Reading the interface of a minibinder, one edit at a time

The surface this binder covers is made of two helical stretches and their adjoining loops, where glycines, alanines and methionines lie among charged side chains. It belongs to a dinitrogenase iron-molybdenum cofactor biosynthesis domain-containing protein from the Terrabacteria group. The binder, a 77-residue minibinder, meets it with its first and third helices. Every structure and binding effect here is computed, and none is measured.

The target sequence: MTTMCIPVTGDGAIDPRWGKARRVAIAQADPETIRDWQEYEVSWDALHDTGTEGAHHARIARFIREHHVETVVAGHMGPGMQRMLHTMGVTVYLGASGPAKQGAAAAAGLDHDEATHRPPGTG

The starting binder sequence: SLSKEKKDQIWEIIEALLKSFFGPDGNNINASGYTLDETIEIFKQFLAAIGISEQDIKDYAEYFRILAEIGIERRAQ

Here is the predicted structure of the unmutated complex.
């Protein structure tokens, strides 16, 4: 199980934008199951233009911390946001599109393969 | 708003101070010998030196604190 955050459109697709998303989903996911799908009107698109760059980054970082996000699935993300999430220990999957729940399941499959992949005991 | 060059400089300062605070291997808290509050003050001084406004410094300092506190929390696990 990983706690995922996914920017979503009004029709349930992955929003290609991370830092300017209006709405995000938080869910608990593994390769077989998506649980506790909750969507939040974060309004990062509108709030980005009302304050400083630092305030915008702090807002997103607080959200990630408060929801204990471990994995982000997004279409596109600028290098600053990628650096932020890496620094926070958040795994990022980019290039995702289509239905958001399908993207969550695919990303949970990649996390599961990474978690169960172990080198042979000779290493 | 801030130029790309200023944003890159700010991020470089963030990364350097976090690395100093957690040590080169990232296994320590307060590895630099400075507290988090002292590290934040040093961060503000660096931002002032490159001409960042007081409001931007305040907001970036809050951002830096959040990043550092997450790092502390994850290392406490």

Each variant makes one edit to the working design, meaning the best binder so far, and is compared with it.

What would you expect aspartate in place of the binder's Glu12 to do to binding? Prediction: probably strengthen it. Glu12, in the first helix, has no steady partner, whereas aspartate forms a salt bridge with the target's Arg83. The charge is the same, so the shorter side chain presumably positions it better. Asp12 joins the working design.

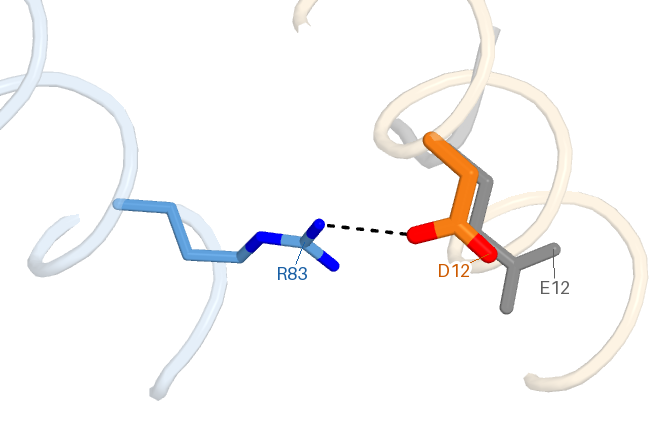
Aspartate in place of Glu12 near the target's Arg83, with the old side chain gray, the new one orange and the target's residues blue. Each close-up shows one of several predicted models, with close polar atoms joined by dashes; the discussion ignores those that don't recur across predictions.

Is tryptophan in place of the binder's Asp59 expected to increase affinity? Prediction: no, a large decrease is expected. From the third helix, Asp59 hydrogen-bonds to the target's Thr52 and nestles against Thr52, Gly54 and Ala55. With tryptophan, no reliable bound arrangement emerges, which suggests that a bulky ring cannot stand in for this close polar fit.

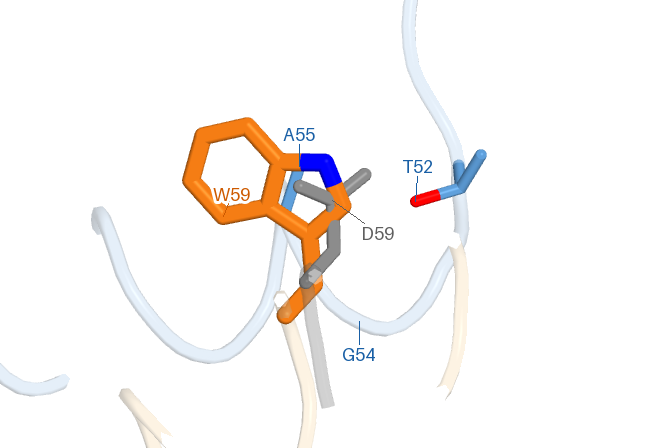
Tryptophan in place of Asp59, with the target's Thr52, Gly54 and Ala55.

True or false: leucine in place of the binder's Asp59 would favor binding? Prediction: false, it would strongly disfavor it. Again the binder cannot be placed with confidence. Leucine is near aspartate in size but has no charge and cannot hydrogen-bond to the target's Thr52, so bulk is probably not the only problem.

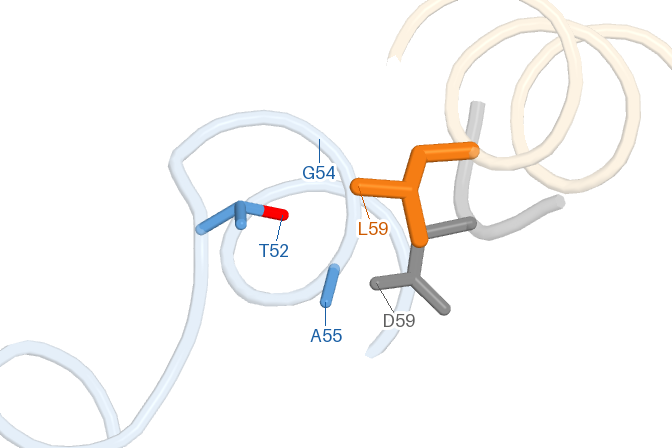
Leucine in place of Asp59, with the target's Thr52, Gly54 and Ala55.

Does aspartate in place of the binder's Glu62 tighten or loosen the modelled complex? Prediction: neither, it stays about the same. Glu62, in the third helix, forms a salt bridge with the target's Arg62, while aspartate merely grazes the target's Ala58. Perhaps a nearby negative charge is enough without direct pairing. The working design keeps Glu62.

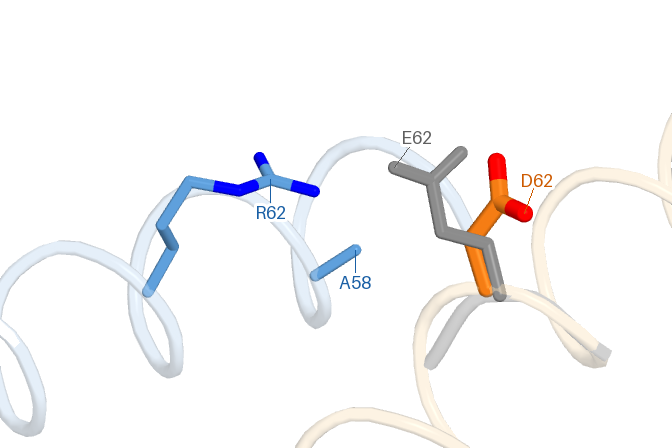
Aspartate in place of Glu62, with the target's Ala58 and Arg62.

What might glutamine in place of the binder's Glu73 do to binding? Prediction: probably weaken it greatly. Late in the third helix, Glu73 forms a salt bridge with the target's Arg65. Glutamine has a similar shape but no charge, and only brushes that arginine. The lost pairing may contribute, at least in this working design.

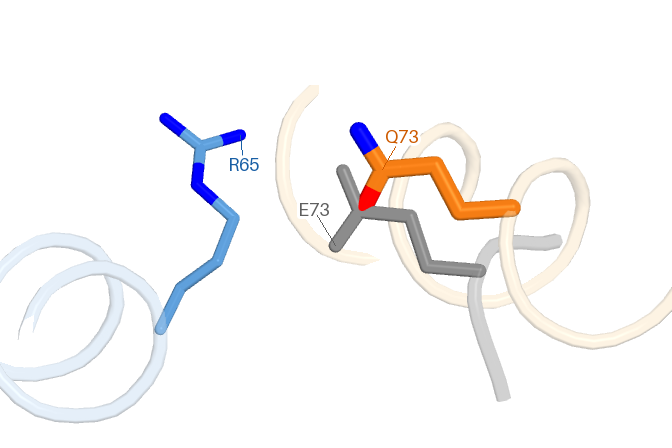
Glutamine in place of Glu73, with the target's Arg65.

Should we expect asparagine in place of the binder's Leu18 to raise affinity? Prediction: no, a steep fall is expected. Either side chain, on the first helix, scarcely reaches the target's Thr87, so the contacts do not explain the result. Asparagine is polar and a poor helix former, and might unsettle the binder's own fold.

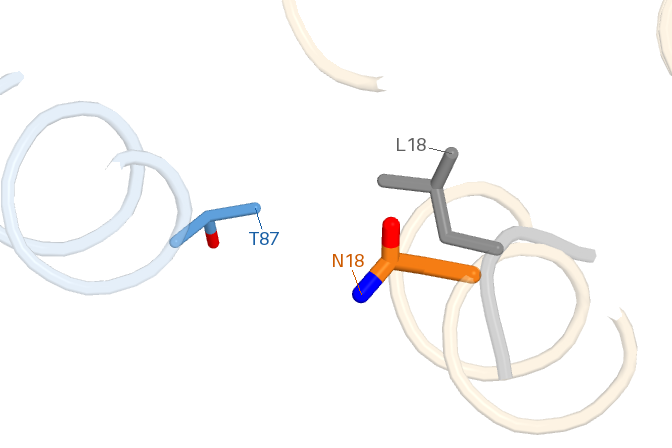
Asparagine in place of Leu18, with the target's Thr87.

True or false: isoleucine in place of the binder's Asp59 would help binding? Prediction: false, it would hurt it badly. No dependable bound structure appears. Like leucine, isoleucine offers the target's Thr52 no side-chain hydrogen bond, and its branching near the backbone may add crowding.

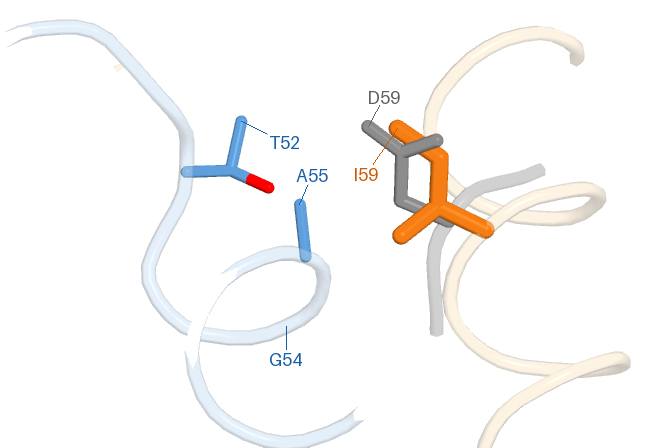
Isoleucine in place of Asp59, with the target's Thr52, Gly54 and Ala55.

In the model, does leucine in place of the binder's Arg74 tighten or loosen the complex? Prediction: it loosens it. In the working design Arg74, near the end of the third helix, lightly touches the target's Met88 and Gly89. Leucine keeps only the faint touch on Met88. Shorter reach may matter, though such marginal contacts explain little.

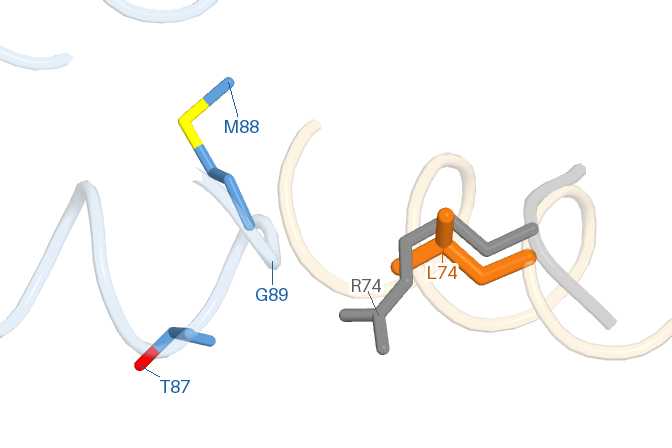
Leucine in place of Arg74, with the target's Thr87, Met88 and Gly89.

How do you think serine in place of the binder's Glu62 affects binding? Prediction: it probably weakens it sharply. The salt bridge with the target's Arg62 becomes a hydrogen bond. Since aspartate is tolerated here and neutral serine is not, negative charge seems to count for more than touching the arginine.

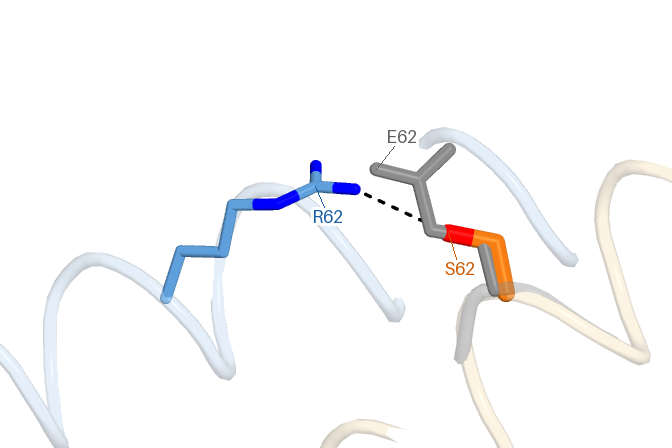
Serine in place of Glu62, with the target's Arg62.

Is serine in place of the binder's Asp59 likely to increase affinity? Prediction: no, a large drop is expected. Serine is small and can hydrogen-bond, yet the binder's position on the target becomes uncertain. A hydroxyl apparently cannot replace the carboxylate beside the target's Thr52.

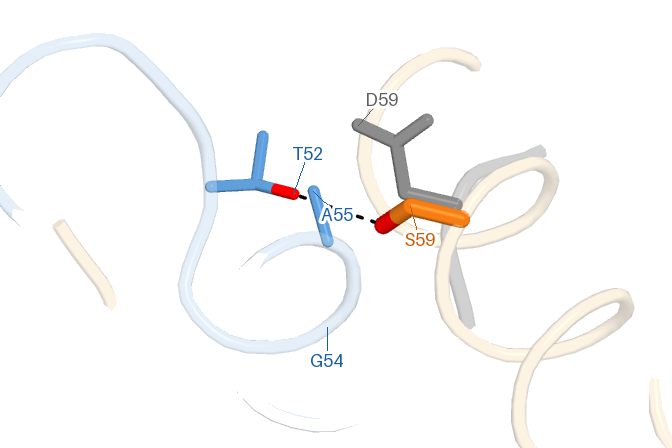
Serine in place of Asp59, with the target's Thr52, Gly54 and Ala55.

True or false: threonine in place of the binder's Ile70 would favor binding? Prediction: true. Ile70, in the third helix, rests against the target's Arg65 and Met88. Threonine keeps the Met88 contact, and the binder's Arg74 gains a hydrogen bond to the backbone of the target's Val69. A smaller, more polar residue may let this end of the helix settle closer. Thr70 is carried forward.

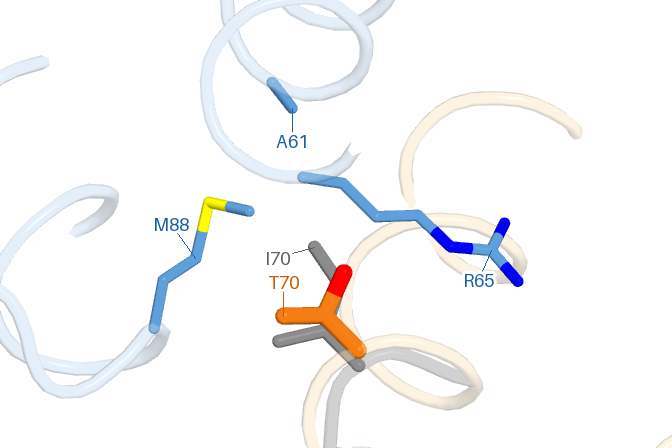
Threonine in place of Ile70, with the target's Ala61, Arg65 and Met88.

Does glutamate in place of the binder's Asp59 tighten or loosen the computed complex? Prediction: it loosens it greatly. Glutamate still hydrogen-bonds to the target's Thr52 and lies against Thr52 and Ala55, but leaves Gly54, and the binder's Asp56 loses its contact with Thr52. The binder's Lys7 gains a salt bridge to the target's Glu53, and its Tyr63 a hydrogen bond to the target's His57, without making up the difference. With charge preserved, the extra length is the likely culprit.

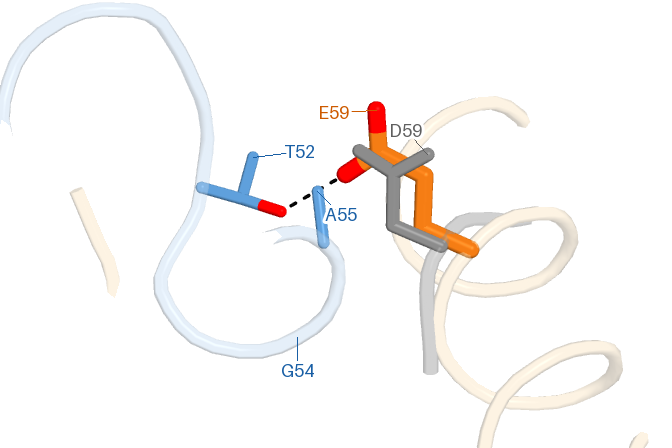
Glutamate in place of Asp59, with the target's Thr52, Gly54 and Ala55.

What, if anything, would phenylalanine in place of the binder's Arg74 do to binding? Prediction: probably next to nothing. Arginine's hydrogen bonds to the backbone of the target's Val69 and Met88 give way to a glancing contact with Met88, and the binder's Asp59 loses its packing against the target's Thr52. Meanwhile the binder's Leu2 meets the target's Glu53, and its Trp11 and Asp56 hydrogen-bond to the target's backbone at Gly80 and Gly54, respectively. Gains and losses may cancel. Arg74 stays.

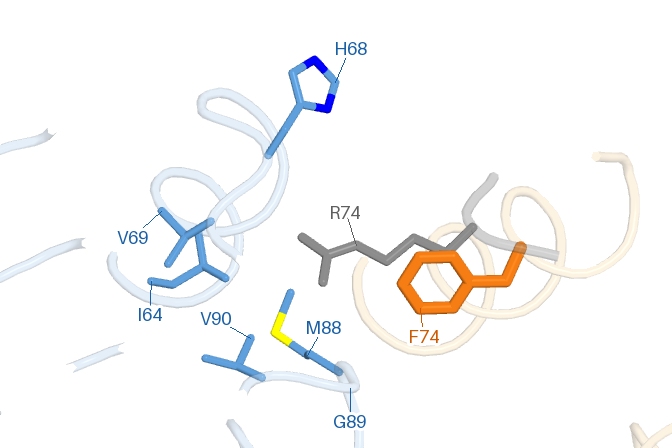
Phenylalanine in place of Arg74, with the target's Ile64, His68, Val69, Met88, Gly89 and Val90.

Is arginine in place of the binder's Glu73 expected to increase affinity? Prediction: no, little change is expected. The salt bridge with the target's Arg65 becomes a meeting of like charges, and the binder's Asp59, Glu69 and Arg74 each give up some contact. However, its Leu2, Trp11 and Asp56 make the same gains as in the previous variant, which may compensate. So the bridge is not always essential, despite the result for glutamine, which predates Thr70. Glu73 stays.

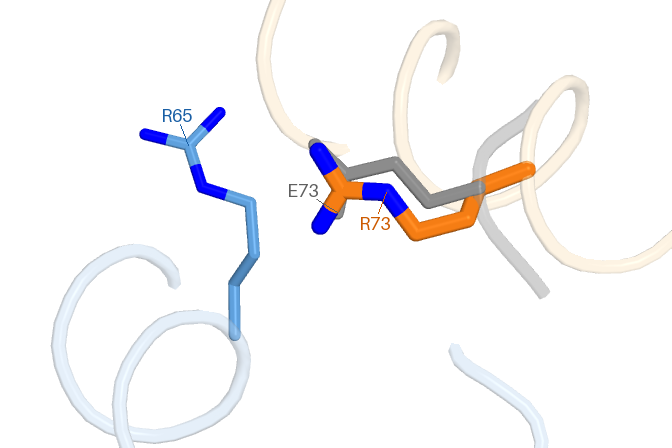
Arginine in place of Glu73, with the target's Arg65.

True or false: methionine in place of the binder's Ile66 would improve binding? Prediction: false, it would strongly disfavor it. Ile66 sits midway along the third helix against the target's Ala58, Ala61, Arg62 and Arg65. Methionine yields no trustworthy complex. A compact, branched side chain probably fits over these alanines better than a long, flexible one.

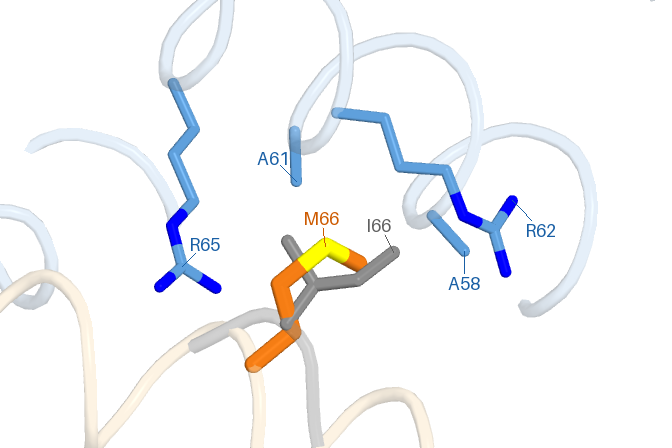
Methionine in place of Ile66, with the target's Ala58, Ala61, Arg62 and Arg65.

Now that the binder has Thr70, does tryptophan in place of its Asp59 tighten or loosen the modelled complex? Prediction: it loosens it severely. Once more, aspartate's fit against the target's Thr52, Gly54 and Ala55 gives way to an uncertain placement. The edit farther along the helix does not appear to relax this site's demands.

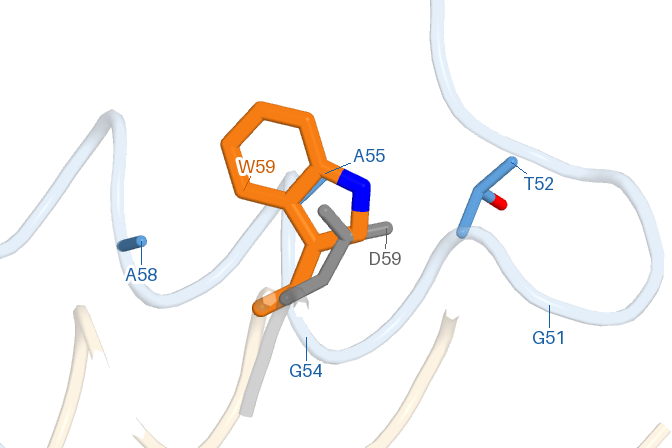
Tryptophan in place of Asp59, with the target's Gly51, Thr52, Gly54, Ala55 and Ala58.

What would you expect leucine in place of the binder's Tyr63 to do to binding? Prediction: probably strengthen it. From the third helix, tyrosine lies against the target's His57, Ala58, Ala61 and Met84, and leucine keeps all but Ala61. The binder's Lys7 gains a salt bridge with the target's Glu53, and its Trp11 settles onto the target's Gly80. The smaller nonpolar side chain may allow the first helix to seat better. Leu63 enters the working design.

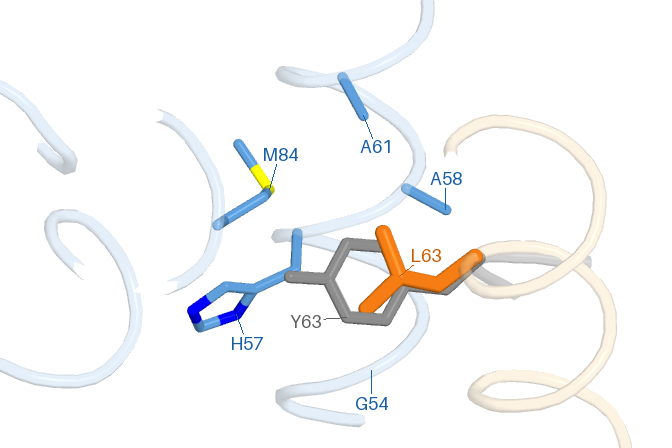
Leucine in place of Tyr63, with the target's Gly54, His57, Ala58, Ala61 and Met84.

Should glutamine in place of the binder's Asp56 increase affinity? Prediction: no, about the same affinity is expected. Asp56, early in the third helix, leans on the target's Thr52. Glutamine keeps that contact and adds hydrogen bonds to Thr52 and the target's Gly54 backbone. The binder's Trp11 and Gln55 also reach the target's His57 and Thr52, respectively. The new hydrogen bonds may do little more than replace those made with water. Asp56 stays.

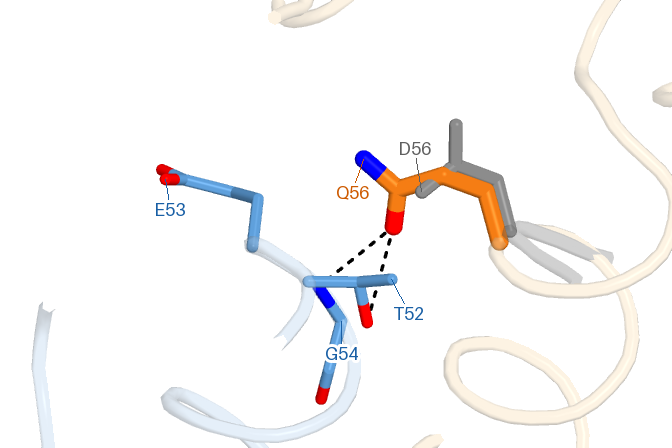
Glutamine in place of Asp56, with the target's Thr52, Glu53 and Gly54.

True or false: alanine in place of the binder's Ile29 would favor binding? Prediction: false, binding would be essentially unaffected. This loop position has no lasting contact with the target before or after, which probably explains the indifference. Ile29 stays.

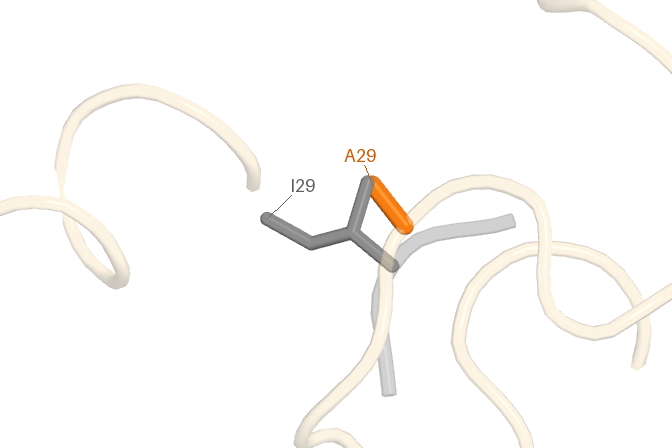
Alanine in place of Ile29, with no target residue close enough to be drawn.

The best design overall carries Asp12, Leu63 and Thr70. It is predicted to bind far better than the start, and its interface is modelled with confidence.

The final sequence: SLSKEKKDQIWDIIEALLKSFFGPDGNNINASGYTLDETIEIFKQFLAAIGISEQDIKDYAELFRILAETGIERRAQ

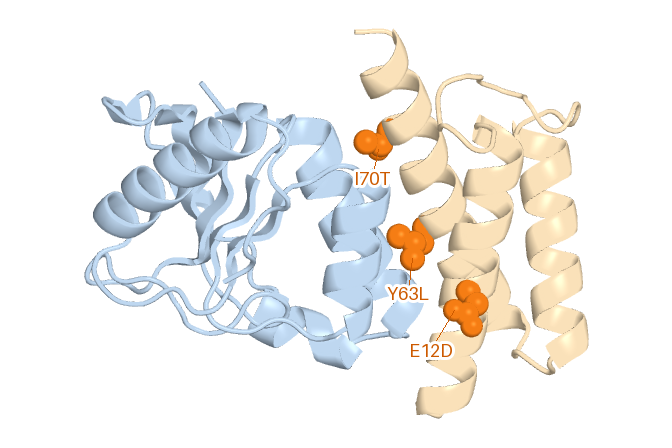
The whole final complex, with the target pale blue, the binder pale orange and the side chains that differ from the start as orange spheres.

So what does this target want? The predictions favor a compact nonpolar center on the binder's third helix: Leu63 against the target's His57, Ala58 and Met84, and Ile66 over its Ala58 and Ala61. Next to these they favor the binder's small Thr70 against the target's Met88, with the binder's Arg74 reaching the nearby backbone, although phenylalanine does about as well there. Their most consistent preference is aspartate at binder position 59, whose charge and short length both seem to suit the target's Thr52, Gly54 and Ala55.

Around this center, the favored design faces the target's arginines with acidic side chains: Asp12 and Glu15 toward Arg83, glutamate at position 62 (or equally aspartate) toward Arg62, and Glu69 and Glu73 toward Arg65. The binder's Trp11 covers the target's Gly80, Arg83 and Met84, and its Lys7 pairs with the target's Glu53, though no variant tests either position. In the binder, the predictions argue against replacing Asp59, and against asparagine at 18, serine at 62, methionine at 66, glutamine at 73 and leucine at 74.